Side-chain replacements in a minibinder against a SET domain-containing protein-lysine N-methyltransferase

The surface covered by the binder consisted of several β-strands, a loop and a short helical segment of the target, a SET domain-containing protein-lysine N-methyltransferase from Nitrospinota. The sequence used may represent a single domain of that protein. All structures and binding effects described here were computed, and none was measured.

Target sequence: MKLKEGDSLFDPMSRNNGEVTKIINHPNGKLVTIRWRVDDHLPHDTEHFYSKIVKSIKKGEIEHTPSSEN

Starting binder sequence: SMTILEFVGNIELFTALISEVESVVRREGKGGKDEIYAILRRYMPDMTPHESKNLYNMVMDFLEDKEEKEEEEEEEEQ

Computed backbone of the complex, before any changes:
Amino acid sequence: MKLKEGDSLFDPMSRNNGEVTKIINHPNGKLVTIRWRVDDHLPHDTEHFYSKIVKSIKKGEIEHTPSSEN
Amino acid sequence: SMTILEFVGNIELFTALISEVESVVRREGKGGKDEIYAILRRYMPDMTPHESKNLYNMVMDFLEDKEEKEEEEEEEEQ
């Protein structure tokens, strides 16, 4: 599976919706910024290793909805 | 003023942080969380509570991934 900017994520434990806003290569690894939208609060960003997000999707811990129909 | 993305992208700073945290984990296991946060705050003193938690999670994920790779290499050598 491939994660790209603009993809939607859903964390069923917190019931928060997120968007992948940035994917960047660093020497220490590929990084992902997720912008979370929480009811009645300003959006906030979190940083993650790309491989960790992919693993979480594969384990079913977060739901992934690609921005396109590929 | 430095972002988490900029910090993690700095090989020298991130490697130093990982080394210190890894030392605590080896000594205290999961009971060293307060000491780990103190280390994070020394490297990035202006973090919000959300940013501190975010960096903690990234550091712990990095260490977990490192341990998994070392175990896989040992298994392949048999």

In the starting model, the first two helices of the 78-residue binder lay against the target's His26, Pro27, Asn28 and Leu31, and also reached its Glu47 and Phe49. The binder's fourth helix followed the target strand from Thr46 to Phe49 and continued to the helical residues Lys52 and Lys55. Each design introduced replacements into the best binder obtained up to that point, termed the reference, and was compared with it. Replacements always refer to binder positions.

1. The replacement p.Met58Leu was predicted to improve binding. Position 58 lay in the fourth helix, where methionine had packed against the target's Glu47, His48 and Phe49, and leucine retained these partners. Elsewhere, binder Val8 lost its contact with target Phe49, and binder Asp65 its salt bridge to target Lys55. The contacts therefore did not account for the gain, although leucine, being similarly hydrophobic but less flexible, may have filled the site at a smaller entropic cost. This design became the reference.

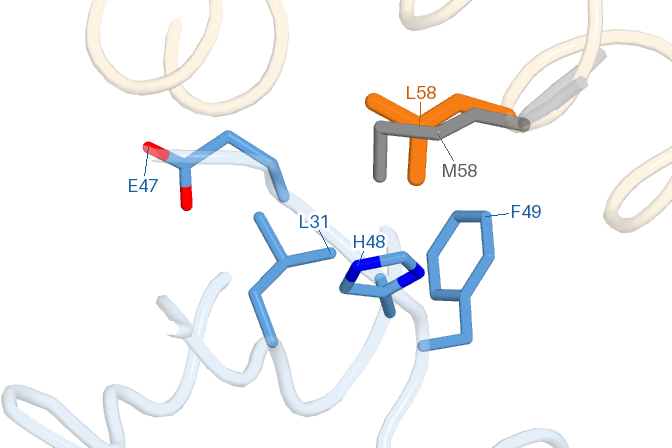
The p.Met58Leu replacement beside target Leu31, Glu47, His48 and Phe49, with the old side chain in gray, the new one in orange and target residues in blue. These views use one predicted model apiece and draw its polar contacts as dashes; the text goes by what most predictions agree on, which may be fewer bonds.

2. With p.Gly9Ser+p.Thr15Ser, predicted affinity fell. Gly9, in the first helix, had only grazed target His26, and serine made similarly faint contact with His26 and Leu31. In the second helix, Thr15 had brushed target Asn28, whereas Ser15 had no persistent partner. Binder Leu5 also lost its backbone hydrogen bond to target His26. A disturbance of the first helix against this edge of the site was a possible cause, but the two replacements could not be assessed separately. Neither was retained.

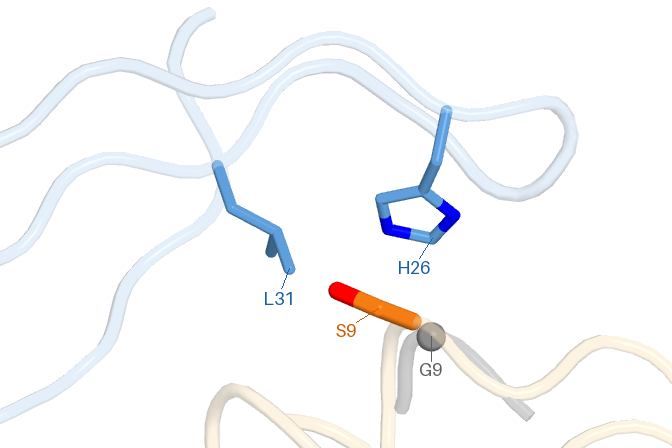
The p.Gly9Ser replacement with target His26 and Leu31.

3. The design carrying p.Lys69Arg was about as likely to bind as the reference, by the model. Neither lysine nor arginine made sustained contact with the target from this position in the fourth helix. An exchange that conserved positive charge outside the interface would be expected to matter little, and Lys69 was kept.

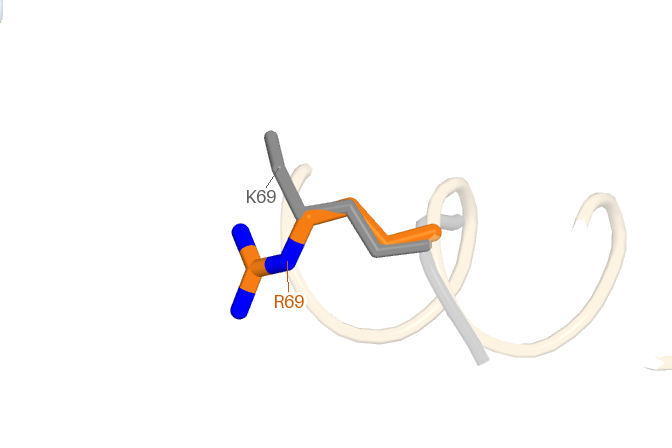
The p.Lys69Arg replacement, with no target residue near enough to be drawn.

4. Predicted affinity fell sharply with p.Leu58Arg. Leucine had rested on the target's Glu47, His48 and Phe49, but with arginine the binder could not be placed reliably, so no new contacts could be assigned. The nearby glutamate might have suggested a salt bridge. However, the acceptance of both methionine and leucine implied a site that favored nonpolar packing along the strand, where a long, charged side chain would be costly to bury. The reference was unchanged.

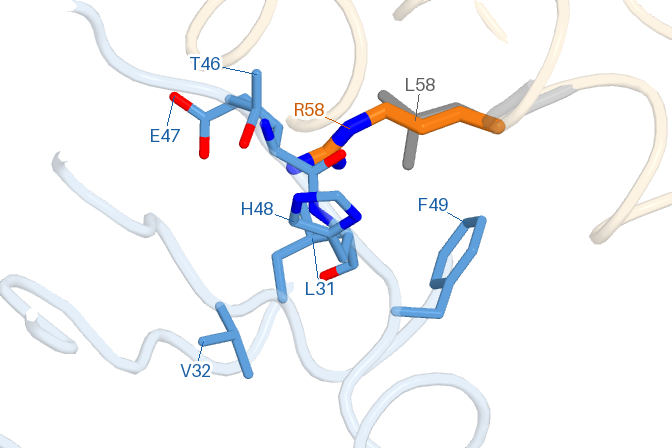
The p.Leu58Arg variant laid onto the reference pose, with target Leu31, Val32 and Thr46 to Phe49.

5. The replacement p.Phe14Gln was predicted to be very harmful. In the reference, this second-helix phenylalanine packed against Asn28 of the target loop, and in the starting model it had also reached target Phe49. The glutamine variant yielded no dependable model of the complex. The aromatic ring may have supplied a broad nonpolar surface, to the target or to the binder's own helices, that a flexible amide could not provide. Phe14 was retained.

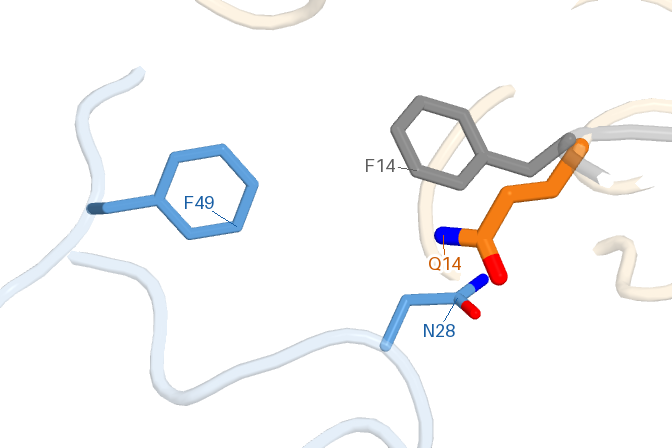
The p.Phe14Gln variant superposed on the reference pose, with target Asn28 and Phe49.

6. Combining p.Ile11Glu+p.His50Arg made the binder more likely to bind, by the model. Ile11, in the second helix, had packed on target Pro27, while glutamate only skimmed Pro27 and Asn28. In the fourth helix, His50 had lacked a steady partner, whereas arginine reached target His44 and packed against it. The longer side chain may have usefully extended the interface, and a polar residue may have suited the edge of the loop, but neither replacement was tested alone. Both entered the new reference.

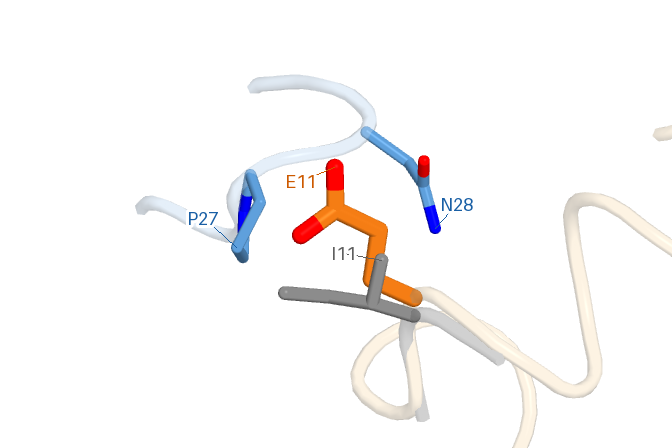
The p.Ile11Glu replacement next to target Pro27 and Asn28.

7. Predicted affinity rose with p.Asp61Tyr. Aspartate at this fourth-helix position had formed a salt bridge with target Lys52. Tyrosine instead packed against the target's Phe49 and Lys52, and hydrogen-bonded to Ser51 and to the backbone of Lys52. Binder Leu5, meanwhile, lost a contact with target Ile24. An exposed salt bridge often contributes little because water competes for both charges, so a ring lying against the phenylalanine and the aliphatic part of the lysine plausibly offered more. Tyr61 was carried forward.

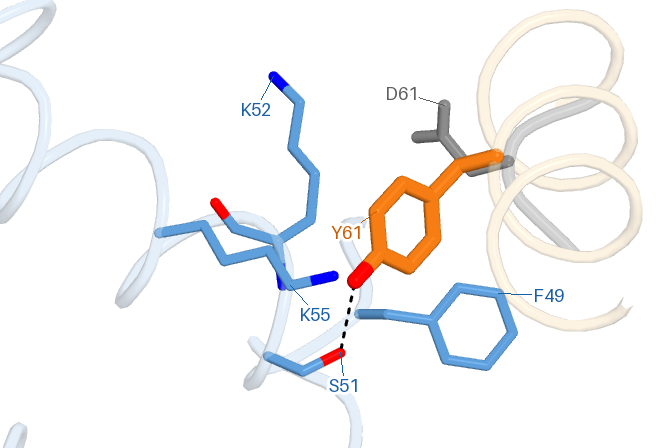
The p.Asp61Tyr replacement with target Phe49, Ser51, Lys52 and Lys55.

8. The replacement p.Gly9Arg was predicted to impair binding severely. Where glycine had scarcely met target His26, arginine packed against both Ile24 and His26, and binder Leu5 regained its contact with target Ile24. These additional contacts did not explain the decline. Together with the serine-containing design, the result suggested that a side chain here might interfere with the seating of the first helix, although only arginine was tested in isolation. The reference kept Gly9.

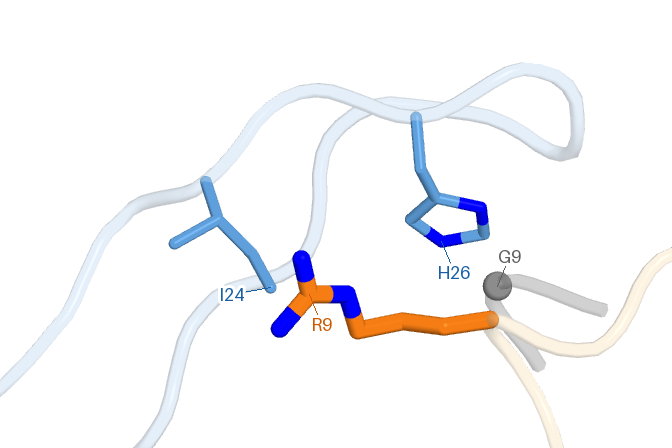
The p.Gly9Arg replacement beside target Ile24 and His26.

9. With p.Asn54Ser, the binder was far less likely to bind, by the model. From the fourth helix, Asn54 had packed on target Thr46 and formed a hydrogen bond to the backbone of target Glu47. Serine lost both interactions and made only marginal contact with Glu47. Although also polar, it was probably too short to reach the strand backbone, whose polar groups need a partner once a binder shields them from water. The replacement was discarded.

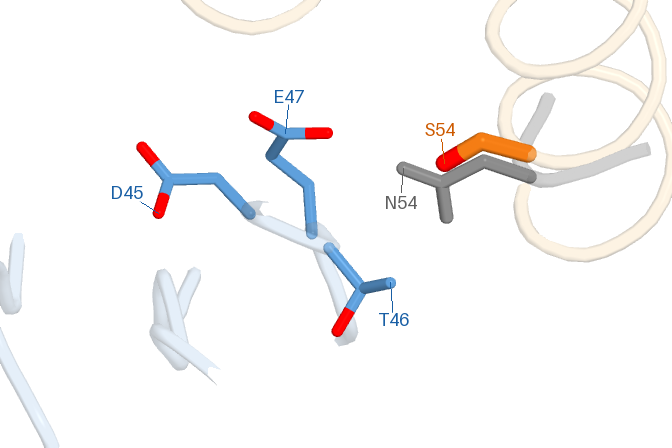
The p.Asn54Ser replacement facing target Asp45, Thr46 and Glu47.

10. A steep fall in predicted affinity followed p.Leu58Lys+p.Tyr61Lys. Leu58 had covered target Glu47 to Phe49, and Tyr61 had engaged target Phe49, Ser51 and Lys52, but no reliable binding arrangement emerged for the double variant. Both residues bordering the target phenylalanine had become charged, and Lys61 may also have been repelled by target Lys52. The result agreed with the effect of arginine at position 58, though the share of each lysine remained unknown. The reference stood.

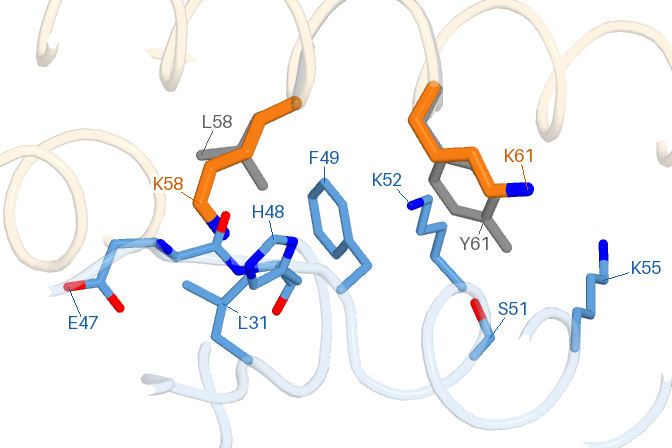
The p.Leu58Lys+p.Tyr61Lys variant laid onto the reference pose, with target Leu31, Glu47 to Phe49, Ser51, Lys52 and Lys55.

11. The replacement p.Leu5Asn was predicted to be helpful. In the first helix, leucine had packed against the target's Lys22, Leu31 and Glu47 and made a backbone hydrogen bond to His26. Asparagine gave up the Lys22 contact, kept the others, and added hydrogen bonds to the target's His26, Thr33 and Glu47. Elsewhere, binder Val8 and Phe14 regained contact with target Phe49, and binder Phe62 reached target Asn28. An amide can both donate and accept hydrogen bonds, so it probably satisfied polar groups that leucine had merely covered. This design became the reference.

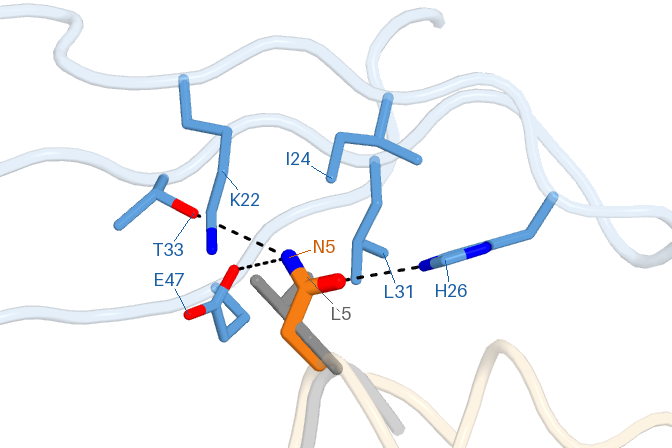
The p.Leu5Asn replacement among target Lys22, Ile24, His26, Leu31, Thr33 and Glu47.

12. The replacement p.Tyr37Lys was predicted to be harmless, but brought no gain. Position 37 lay in the third helix, and neither residue there had a lasting contact with the target. This probably explained why so large a change in chemistry passed without apparent effect. Tyr37 remained in place.

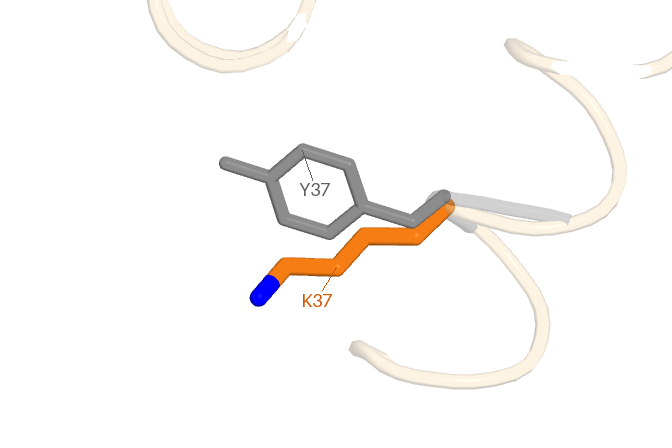
The p.Tyr37Lys replacement, with no target residue within drawing range.

13. Predicted affinity was essentially unchanged by p.Glu11Asp. In the current reference, Glu11 packed on target Pro27. Aspartate preserved that contact and added a hydrogen bond to target Asn28, while binder Val8 lost its backbone hydrogen bond to the same asparagine. The gain and the loss may have offset one another, and Glu11 was kept.

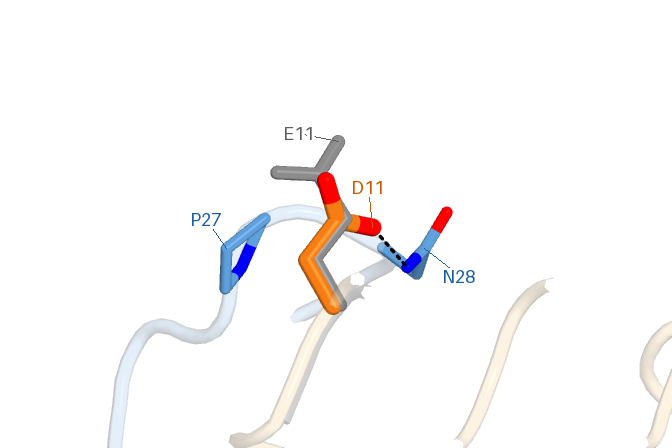
The p.Glu11Asp replacement with target Pro27 and Asn28.

14. With p.Arg26Lys, the binder was neither more nor less likely to bind, by the model. This second-helix position did not engage the target consistently with either side chain. As at position 69, one basic residue appeared to substitute readily for another away from the interface. The replacement was not adopted.

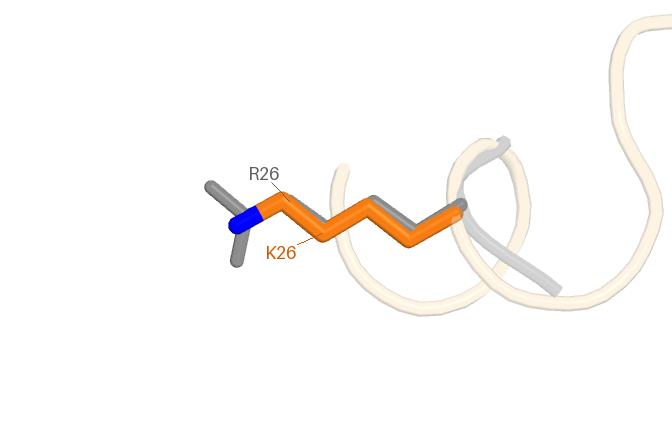
The p.Arg26Lys replacement, with no target residue close enough to appear.

15. The replacement p.Tyr61Phe was predicted to leave binding much as it was. Phenylalanine maintained the packing against target Phe49 and Lys52, but lacked the hydrogen bonds that tyrosine had made to target Ser51 and the Lys52 backbone. Because this loss had little apparent cost, the earlier gain over aspartate was probably due mainly to the aromatic ring. The reference retained tyrosine.

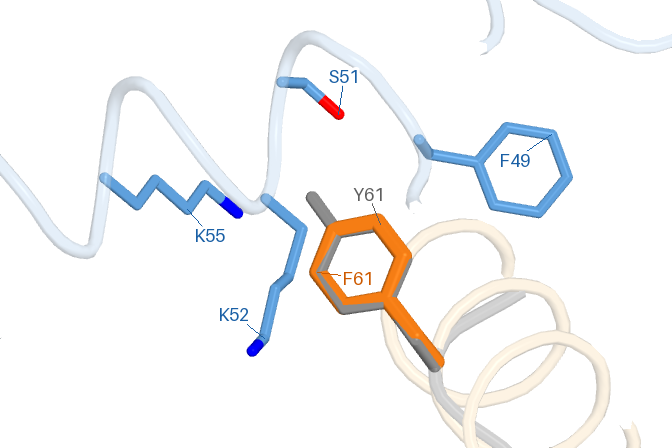
The p.Tyr61Phe replacement beside target Phe49, Ser51, Lys52 and Lys55.

16. The pair p.Asn5Val+p.Phe14Asn was predicted to impair binding greatly. Val5 packed only on target Glu47, losing the hydrogen bonds to the target's His26, Thr33 and Glu47 and the contact with Leu31. Asn14 hydrogen-bonded to target Asn28 in place of the ring's packing on Asn28 and Phe49, and binder Val8 also lost contact with that phenylalanine. Earlier designs had favored asparagine at position 5 and phenylalanine at position 14, so either loss could have contributed. Neither replacement was kept.

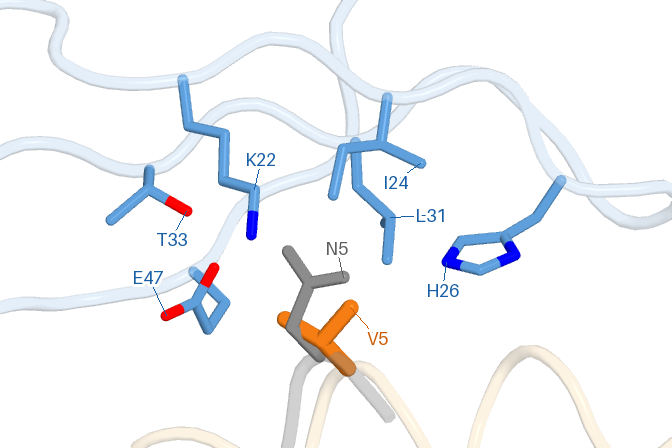
The p.Asn5Val replacement with target Lys22, Ile24, His26, Leu31, Thr33 and Glu47.

The best binder overall was design 11, which carried p.Leu5Asn+p.Ile11Glu+p.His50Arg+p.Met58Leu+p.Asp61Tyr. Its interface was modelled with confidence, and it was predicted to bind far better than the starting sequence.

Final binder sequence: SMTINEFVGNEELFTALISEVESVVRREGKGGKDEIYAILRRYMPDMTPRESKNLYNLVMYFLEDKEEKEEEEEEEEQ

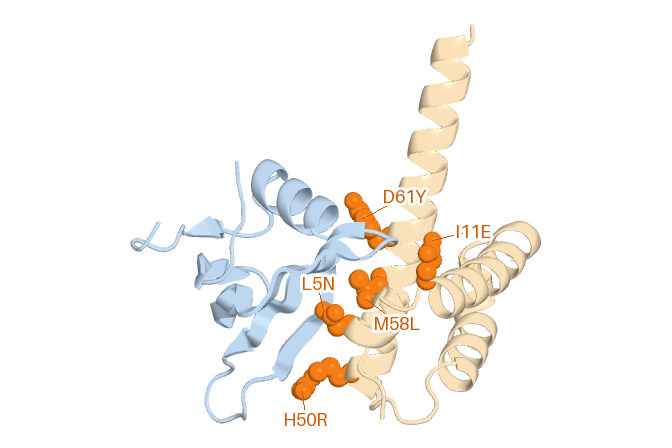
The final complex, with the target in pale blue, the binder in pale orange and the side chains that differ from the start as orange spheres.

Taken together, the predictions favored nonpolar packing around target Phe49, flanked by well-placed polar groups. The preferred binder residues at this center were leucine at position 58, phenylalanine at 14 and either tyrosine or phenylalanine at 61. Binder Val8 and Phe62 completed the patch, but were never varied. On the flanks, the predictions favored asparagine at position 5, for hydrogen bonds to the target's His26, Thr33 and Glu47, and at position 54, to reach the backbone of target Glu47. Glu11 and Arg50 were supported only as a pair, with aspartate serving about equally at 11. The contact of binder Ile4 with target Glu47 and the salt bridges from binder Asp65 and Glu68 to target Lys55 were present in the final model, but their importance was untested.

The predictions argued against a positive charge at position 58, a polar amide in place of Phe14, shortening Asn54 to serine and enlarging Gly9, particularly to arginine. The replacements tried at binder positions 26, 37 and 69, away from the target, offered no predicted advantage.